# A nanobody against the helical face of a BON domain protein

A shallow surface that mixes small hydrocarbon groups with long, charged side chains poses a double problem: a binder must cover the nonpolar patches while leaving the charges either paired or solvated. The target here, a BON domain-containing protein from an Acidobacteriota bacterium, offered such a site along a helix and the adjoining loop and strand. The binder was a 116-residue nanobody.

Target sequence: MKNLILTLAMTAALVGCSNWNRATPAPLDNAATTAEVKKNLLSDSLTGIDVDTRDGVVTLSGHLPTRDARRTAVHDASKVKGVHRVVDNIAVP

Starting nanobody: QVQLQESGGGLVQAGGSLRLSCVASGRTLSGFVMVWFRQAPGKERKFVAAILNSRADYAESVKGRFTISRDNAKNTVHLQMNSLKPEDTAVYYCHSFDSDTNADYWGKGTQVTVSS

In silico complex, binder last:
């Protein structure tokens, strides 16, 4: 059972949660951006690419089989809203 | 409009297994990307796994140990976690993005604790 110390924090959190729900959090952008980049990659059947997002910069790492696949991966990251730079560390044979 | 509810967390010894579930209500999630994130104490949320239709992708740290799957009949996504390690200890969050409304949805999280 969650203890009532959480109730004290819950009182402050309830006030904070109520106020917080009216404001879309200005992102946990790194997580949300990573999720959207992953969505685009999966839509193009690209898996196994590490995505690290920091302040609008997306770093892609891993291996893809062709230059065309790498190009697609970079494009998939670059079209995400809020991304202003893509660092392409993808290896191609 | 979409509500996500995680369940299945708990305390488990290292080497053990847990199965997390994320049930969606308000809208069917077939065709959308479902994502698991985790957040260790004092750290940022980190990507764990994603699934779109039948395609899955994983963070390198969990590949081979975790499996994401989808049950469209129950509007549920699962995360099967095997060979758990103390470093897997975190709150696990389910996430969905609705491109039609440009909104993202997060569950409240479920605690996973792996003792050594």
């Amino acid at each position: 059972m969650k203890n009532l110390i959480l109730t004290l924090a819950m009182t402050a959190a309830l006030v904070g949660c109520s106020n917080w729900n009216r404001a879309t959090p200005a992102p946990l952008d790194n997580a949300a951006t990573t999720a959207e980049v992953k969505k685009n990659l999966l839509s193009d059947s690209l898996t196994g690419i590490d995505v690290d997002t920091r302040d609008g910069v997306v770093t892609l790492s891993g291996h893809l089989p062709t230059r065309d696949a790498r190009r697609t991966a970079v494009h998939d990251a670059s079209k995400v809203k809020g991304v202003h730079r893509v660092v392409d560390n993808i290896a191609v044979p | 409009q979409v509500q996500l509810q995680e369940s299945g967390g708990g305390l488990v010894q290292a080497g053990g297994s847990l199965r997390l579930s994320c049930v969606a209500s308000g809208r069917t999630l077939s065709g959308f990307v479902m994502v698991w994130f985790r957040q260790a104490p004092g750290k940022e949320r980190k990507f764990v796994a994603a699934i779109l239709n039948s395609r899955a992708d994983y963070a390198e740290s969990v590949k081979g140990r975790f499996t994401i799957s989808r049950d469209n009949a129950k509007n549920t996504v699962h995360l099967q976690m095997n060979s758990l390690k103390p470093e897997d200890t975190a709150v696990y969050y389910c996430h969905s993005f609705d491109s039609d409304t440009n909104a993202d949805y997060w569950g409240k999280g479920t605690q996973v604790t792996v003792s050594s």

Numbering is sequential along each chain rather than by an antibody scheme. All structures were computed, and every effect on binding was judged from a modelled interface rather than measured.

Initially, the binder's framework met target Leu28, Ala31, Ala35, Lys38 and Arg54. CDR1 touched target Lys39, while CDR2 engaged Lys38 and the stretch from Leu42 to Gly48. Each mutant was made from, and compared with, the best design so far, called the reference.

## 1. Val33Leu

Swapping in Val33Leu gave a stronger predicted binder. In CDR1, valine had reached only target Lys39; leucine also covered Ala35, and binder Phe97 gained contact with Lys39. The extra carbon probably filled space over the small alanine. This mutant became the reference.

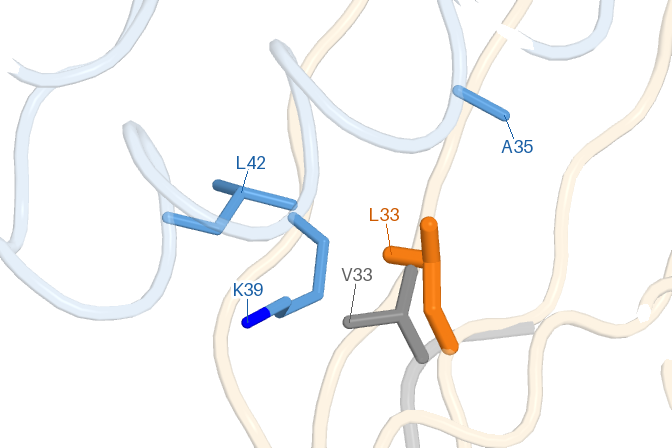
Val33Leu beside target Ala35, Lys39 and Leu42, with the old side chain gray, the new one orange and target residues blue. Throughout, dashed lines are the polar contacts of just the one model drawn; some don't hold up in repeat predictions, and the text doesn't count them.

## 2. Arg55Lys

Arg55Lys made no appreciable difference to modelled binding. This CDR2 arginine had hydrogen-bonded to target Ser45 and the Leu42 backbone. Lysine kept the first bond and traded the second for nonpolar contact with Leu42, apparently an even exchange. The reference stood.

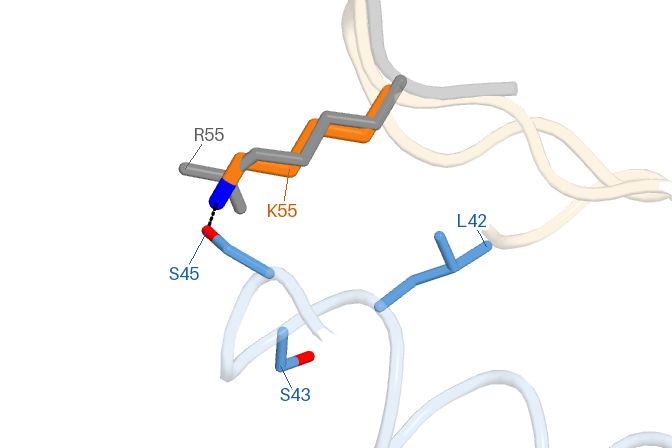
Arg55Lys with target Leu42, Ser43 and Ser45.

## 3. Leu52Tyr

Leu52Tyr seemed, in the prediction, to hurt binding and was dropped. Leucine in CDR2 had rested against target Leu42 and Ser43; tyrosine touched both and added Lys39. The rigid ring may have fitted the helix less comfortably despite its longer reach.

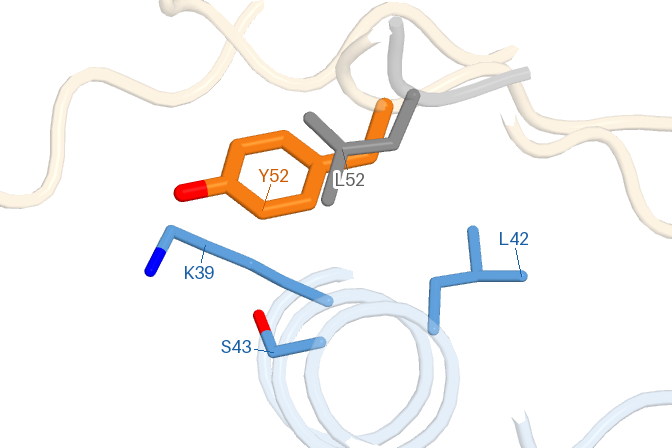
Leu52Tyr with target Lys39, Leu42 and Ser43.

## 4. Phe97Trp

Given Phe97Trp, the mutant was expected to fall short of the reference. The CDR3 phenylalanine had lain against target Glu36 and Lys39, whereas tryptophan met only Glu36. The wider indole perhaps could not settle against both side chains, and phenylalanine stayed.

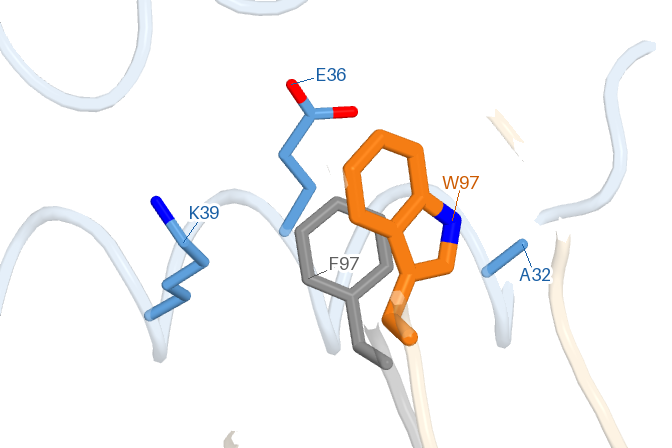
Phe97Trp with target Ala32, Glu36 and Lys39.

## 5. His95Thr

Introducing His95Thr left a weaker predicted binder. The CDR3 histidine had only grazed target Ala35, and threonine made no lasting contact. Binder Phe97, however, shifted from target Glu36 and Lys39 to Ala32 and Ala35, while binder Ser99 gained a hydrogen bond to Lys39. Histidine may have been positioning the loop, and it was retained.

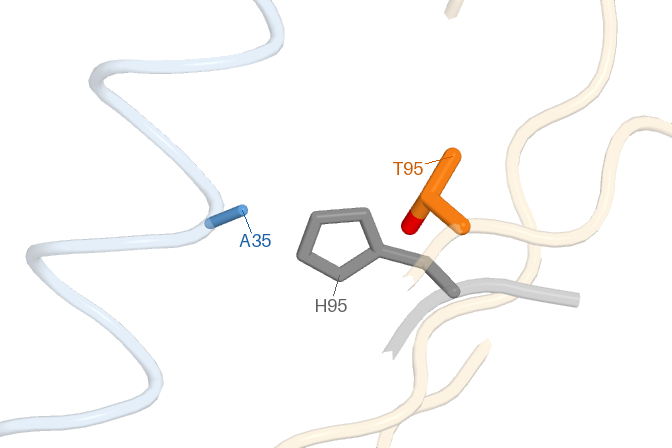
His95Thr with target Ala35.

## 6. Arg55Gln

Arg55Gln made the nanobody bind no differently in the model. Glutamine lay against target Leu42, Ser45 and Thr47 without either of arginine's hydrogen bonds, suggesting that neither those bonds nor the positive charge was essential. The reference was unchanged.

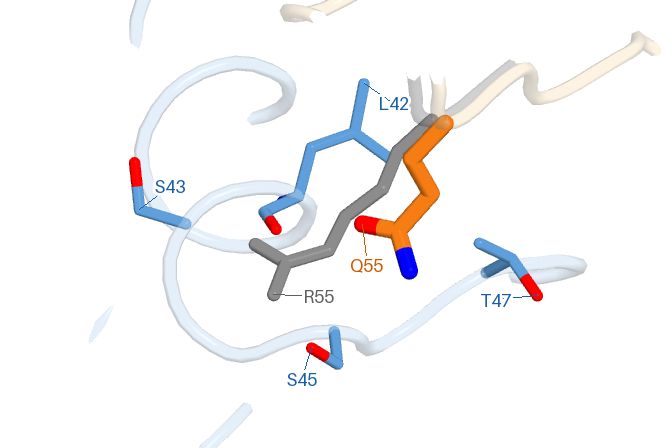
Arg55Gln with target Leu42, Ser43, Ser45 and Thr47.

## 7. Arg55Trp

Arg55Trp appeared to hurt computed binding severely and was discarded. Tryptophan touched target Leu42 and Ser45 but formed no hydrogen bonds. Since glutamine had lost those bonds harmlessly, the likelier cause was a bulky, rigid ring where the helix gave way to the loop.

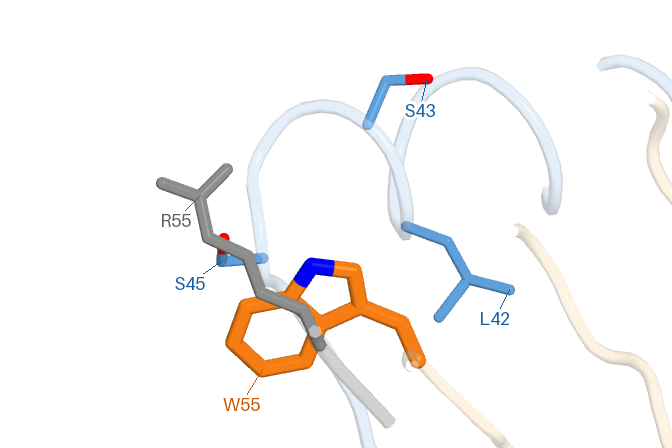
Arg55Trp with target Leu42, Ser43 and Ser45.

## 8. Arg55Lys and Ala56Thr

With Arg55Lys and Ala56Thr, the mutant was expected to surpass the reference. Lysine now made both hydrogen bonds, to target Ser45 and the Leu42 backbone, and also lay against Leu42. Thr56 brushed target Leu42 and Thr47, where alanine had brushed only Thr47. As lysine alone had been neutral, threonine may have helped by shaping CDR2, though it was never tested separately. Both were carried forward.

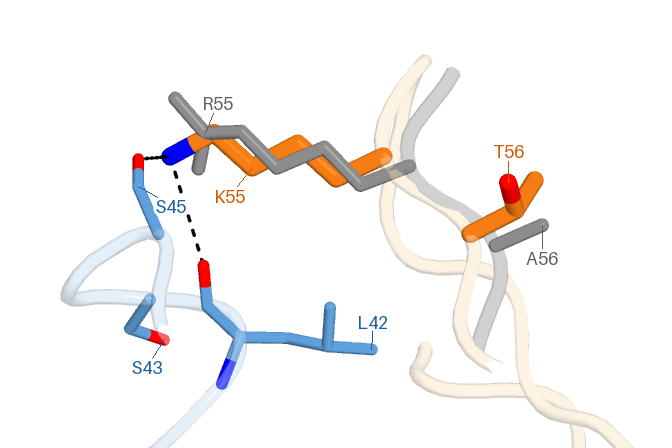
Arg55Lys and Ala56Thr with target Leu42, Ser43 and Ser45.

## 9. Val35Glu

Swapping in Val35Glu produced a far weaker predicted binder, with no reliable bound arrangement. The CDR1 valine had lightly touched target Ala35. Glutamate probably put a charge where it would lose water without gaining a partner, and valine remained.

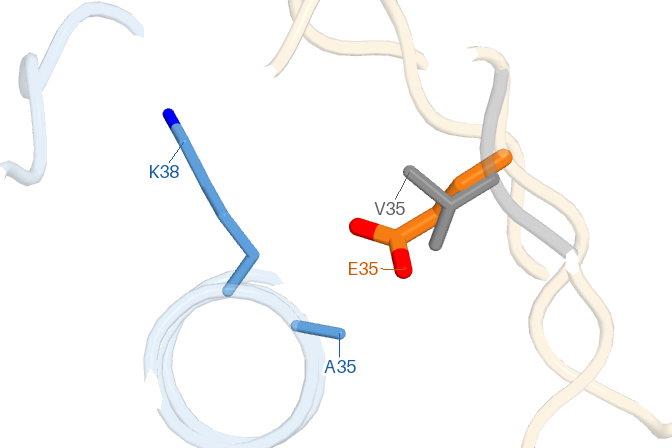
Val35Glu with target Ala35 and Lys38.

## 10. Thr28Ser

Thr28Ser left modelled binding essentially unchanged. Neither side chain at this CDR1 position made persistent contact with the target, so losing a methyl group presumably cost little. The mutation was not kept.

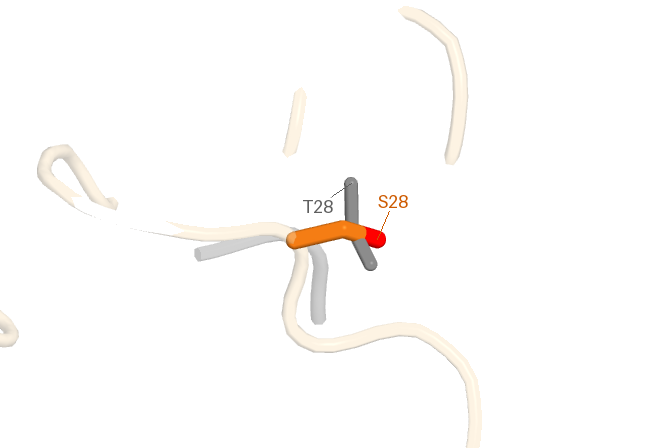
Thr28Ser, with the old binder laid onto the new pose and no target residue close enough to draw.

## 11. Leu52Phe and Asp57Glu

Together, Leu52Phe and Asp57Glu seemed very damaging to predicted binding, and the mutant could not be placed with confidence. In the reference, CDR2's Asp57 formed a salt bridge with target Lys38, touched Leu42 and Thr47, and hydrogen-bonded to the Gly48 backbone. Either enlargement could have disturbed this close fit; neither was adopted.

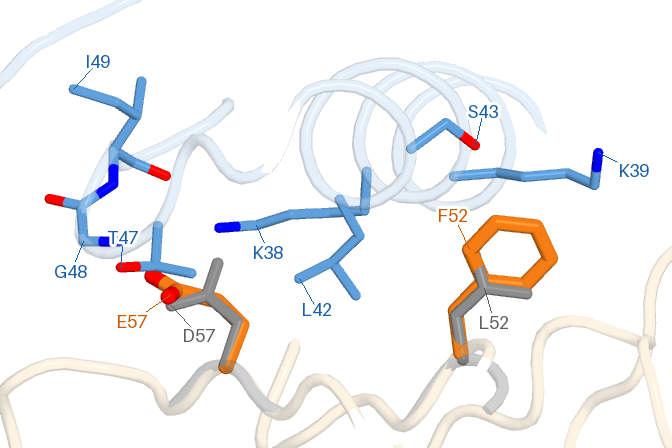
Leu52Phe and Asp57Glu, laid onto the earlier design's pose, with target Lys38, Lys39, Leu42, Ser43 and Thr47 to Ile49.

## 12. Leu52Met and Asp57Glu

Given Leu52Met and Asp57Glu, the mutant was expected to fall far short of the reference, which stood. Methionine kept leucine's contacts, and glutamate kept the salt bridge and backbone hydrogen bond, so the contacts did not explain the loss. Glutamate's recurrence cast suspicion on its extra length, but it was never isolated.

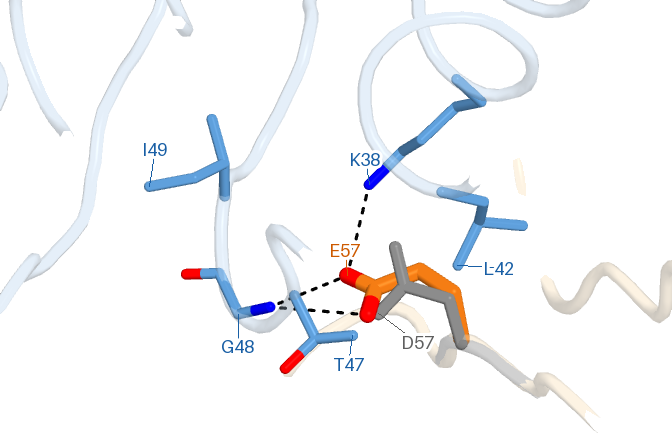
Asp57Glu, with the old binder laid onto the new pose, beside target Lys38, Leu42 and Thr47 to Ile49.

## 13. Asp104His

Introducing Asp104His yielded a stronger predicted binder. The CDR3 aspartate had touched only target Ala32. Histidine also lay against Glu36 and hydrogen-bonded to it, while binder Leu52 gained contact with target Lys39. Replacing a negative charge near glutamate with a hydrogen-bond donor plausibly explained the gain. This became the reference.

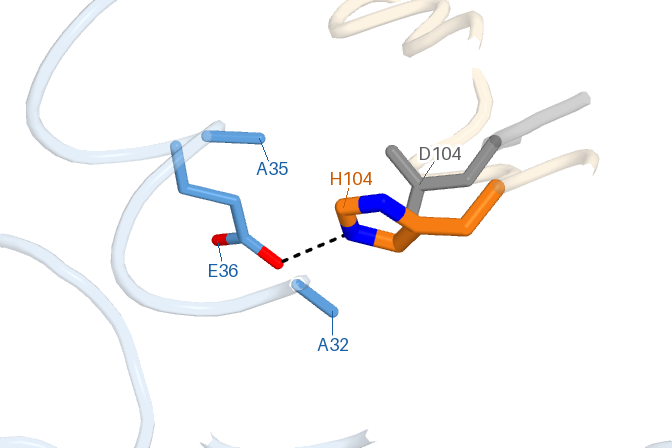
Asp104His with target Ala32, Ala35 and Glu36.

## 14. Leu52Asn and Asp57Thr

Leu52Asn with Asp57Thr made the nanobody bind worse in the model. Asparagine hydrogen-bonded to target Lys39 but left Ser43. Threonine replaced the Lys38 salt bridge with a hydrogen bond and bound the backbone of target Thr47 instead of Gly48. Binder Glu60 also approached the like-charged target Asp50. The new bonds apparently could not compensate, and both mutations were dropped.

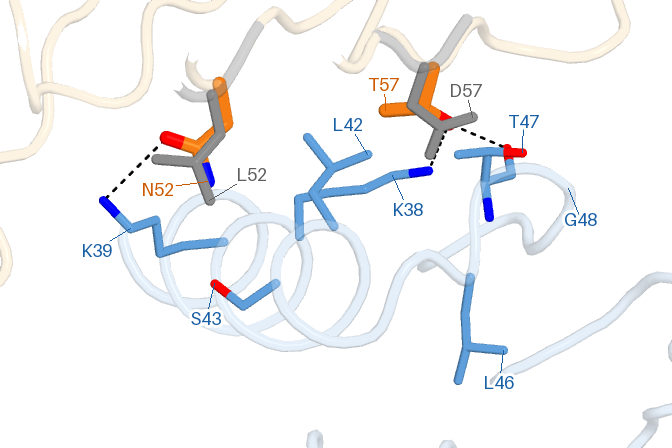
Leu52Asn and Asp57Thr with target Lys38, Lys39, Leu42, Ser43 and Leu46 to Gly48.

## 15. Phe97Tyr

Phe97Tyr seemed neutral for computed binding. Unlike tryptophan, tyrosine preserved contact with both target Glu36 and Lys39, suggesting that a six-membered ring suited the space and the hydroxyl added little. Phenylalanine stayed.

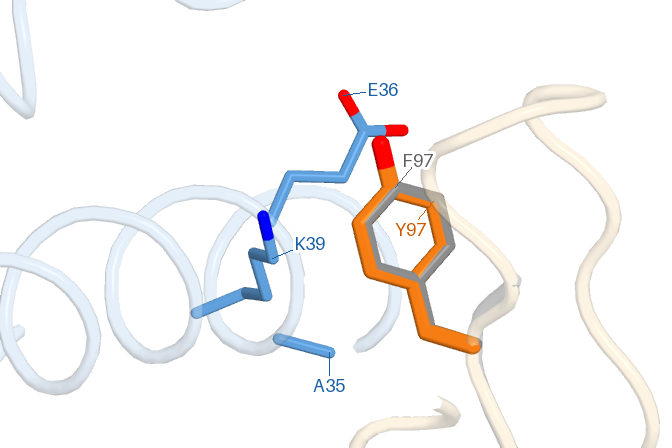
Phe97Tyr with target Ala35, Glu36 and Lys39.

## 16. Asp57Val and His104Val

With Asp57Val and His104Val, the mutant was expected to trail the reference by a wide margin, and no trustworthy complex emerged. Valine side chains could supply neither the salt bridge to target Lys38 nor the hydrogen bond to Glu36. The two effects could not be separated, and neither mutation was kept.

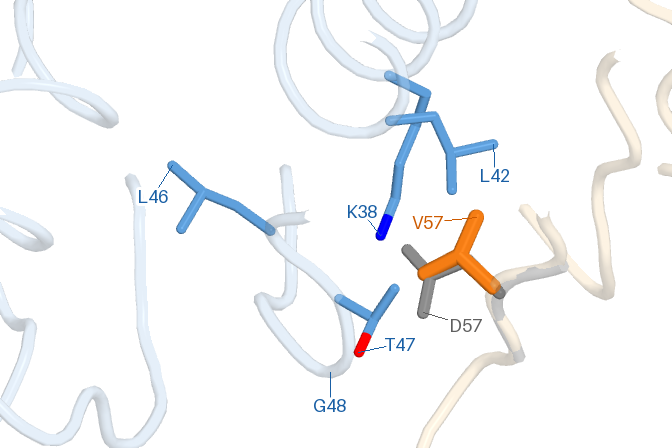
Asp57Val, laid onto the earlier design's pose, with target Lys38, Leu42 and Leu46 to Gly48.

## 17. Ser99Gly

Swapping in Ser99Gly left predicted binding much like that of the reference, which stood. The CDR3 serine had hydrogen-bonded to target Lys39, which glycine merely skimmed. Water could probably substitute for that bond at little cost.

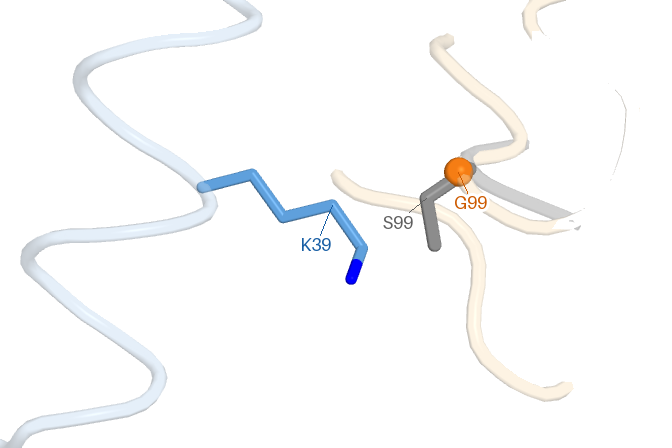
Ser99Gly with target Lys39.

## 18. Leu33Phe

Leu33Phe made no real difference to modelled binding. Phenylalanine added target Lys38 to leucine's contacts with Ala35 and Lys39, but binder Lys55 lost its bond to the target Leu42 backbone and binder Ser99 lost its close fit against Lys39. These changes may have cancelled, and leucine was retained.

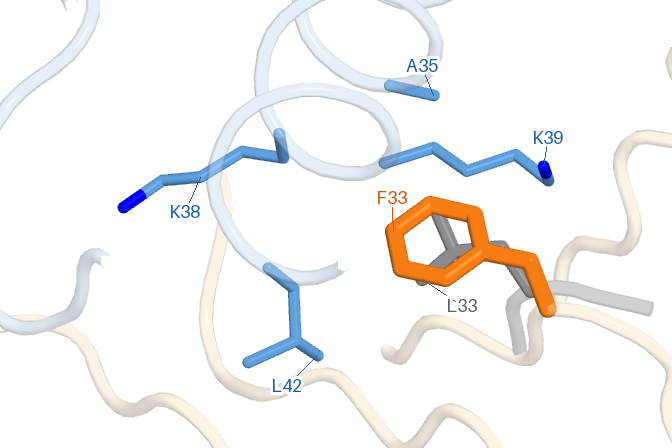
Leu33Phe with target Ala35, Lys38, Lys39 and Leu42.

## The resulting design

The best design was mutant 13, carrying Val33Leu, Arg55Lys, Ala56Thr and Asp104His. Its interface was modelled with confidence, and it was predicted to bind far better than the starting nanobody.

Final sequence: QVQLQESGGGLVQAGGSLRLSCVASGRTLSGFLMVWFRQAPGKERKFVAAILNSKTDYAESVKGRFTISRDNAKNTVHLQMNSLKPEDTAVYYCHSFDSDTNAHYWGKGTQVTVSS

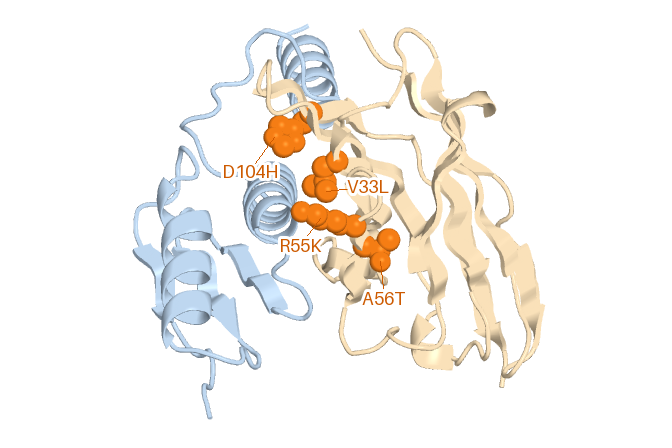
The final complex, with the target pale blue, the binder pale orange and side chains differing from the start as orange spheres.

## What the target asked of a binder

Along the helix, the predictions favored a hydrophobe larger than valine at binder position 33, covering target Ala35 and Lys39. They also favored phenylalanine or tyrosine at 97, against target Glu36 and Lys39, and histidine at 104, bonded to Glu36. Binder Val35 and His95 seemed worth preserving despite their slight contacts.

In CDR2, they favored leucine at 52 against target Leu42, a flexible polar side chain at 55, and threonine at 56 alongside Lys55. Aspartate at 57 linked target Lys38 and Gly48; every replacement fared worse, though always with a second mutation.

The binder's framework completed the interface without being varied: Phe37, Arg45, Phe47 and Trp106 lay along the helix, while Glu44 and Lys46 paired with target Arg54 and Asp52, respectively.

The predictions argued against tyrosine at binder position 52, tryptophan at 55 or 97, and glutamate at 35. Overall, they favored modestly sized side chains and matched polar partners over added bulk.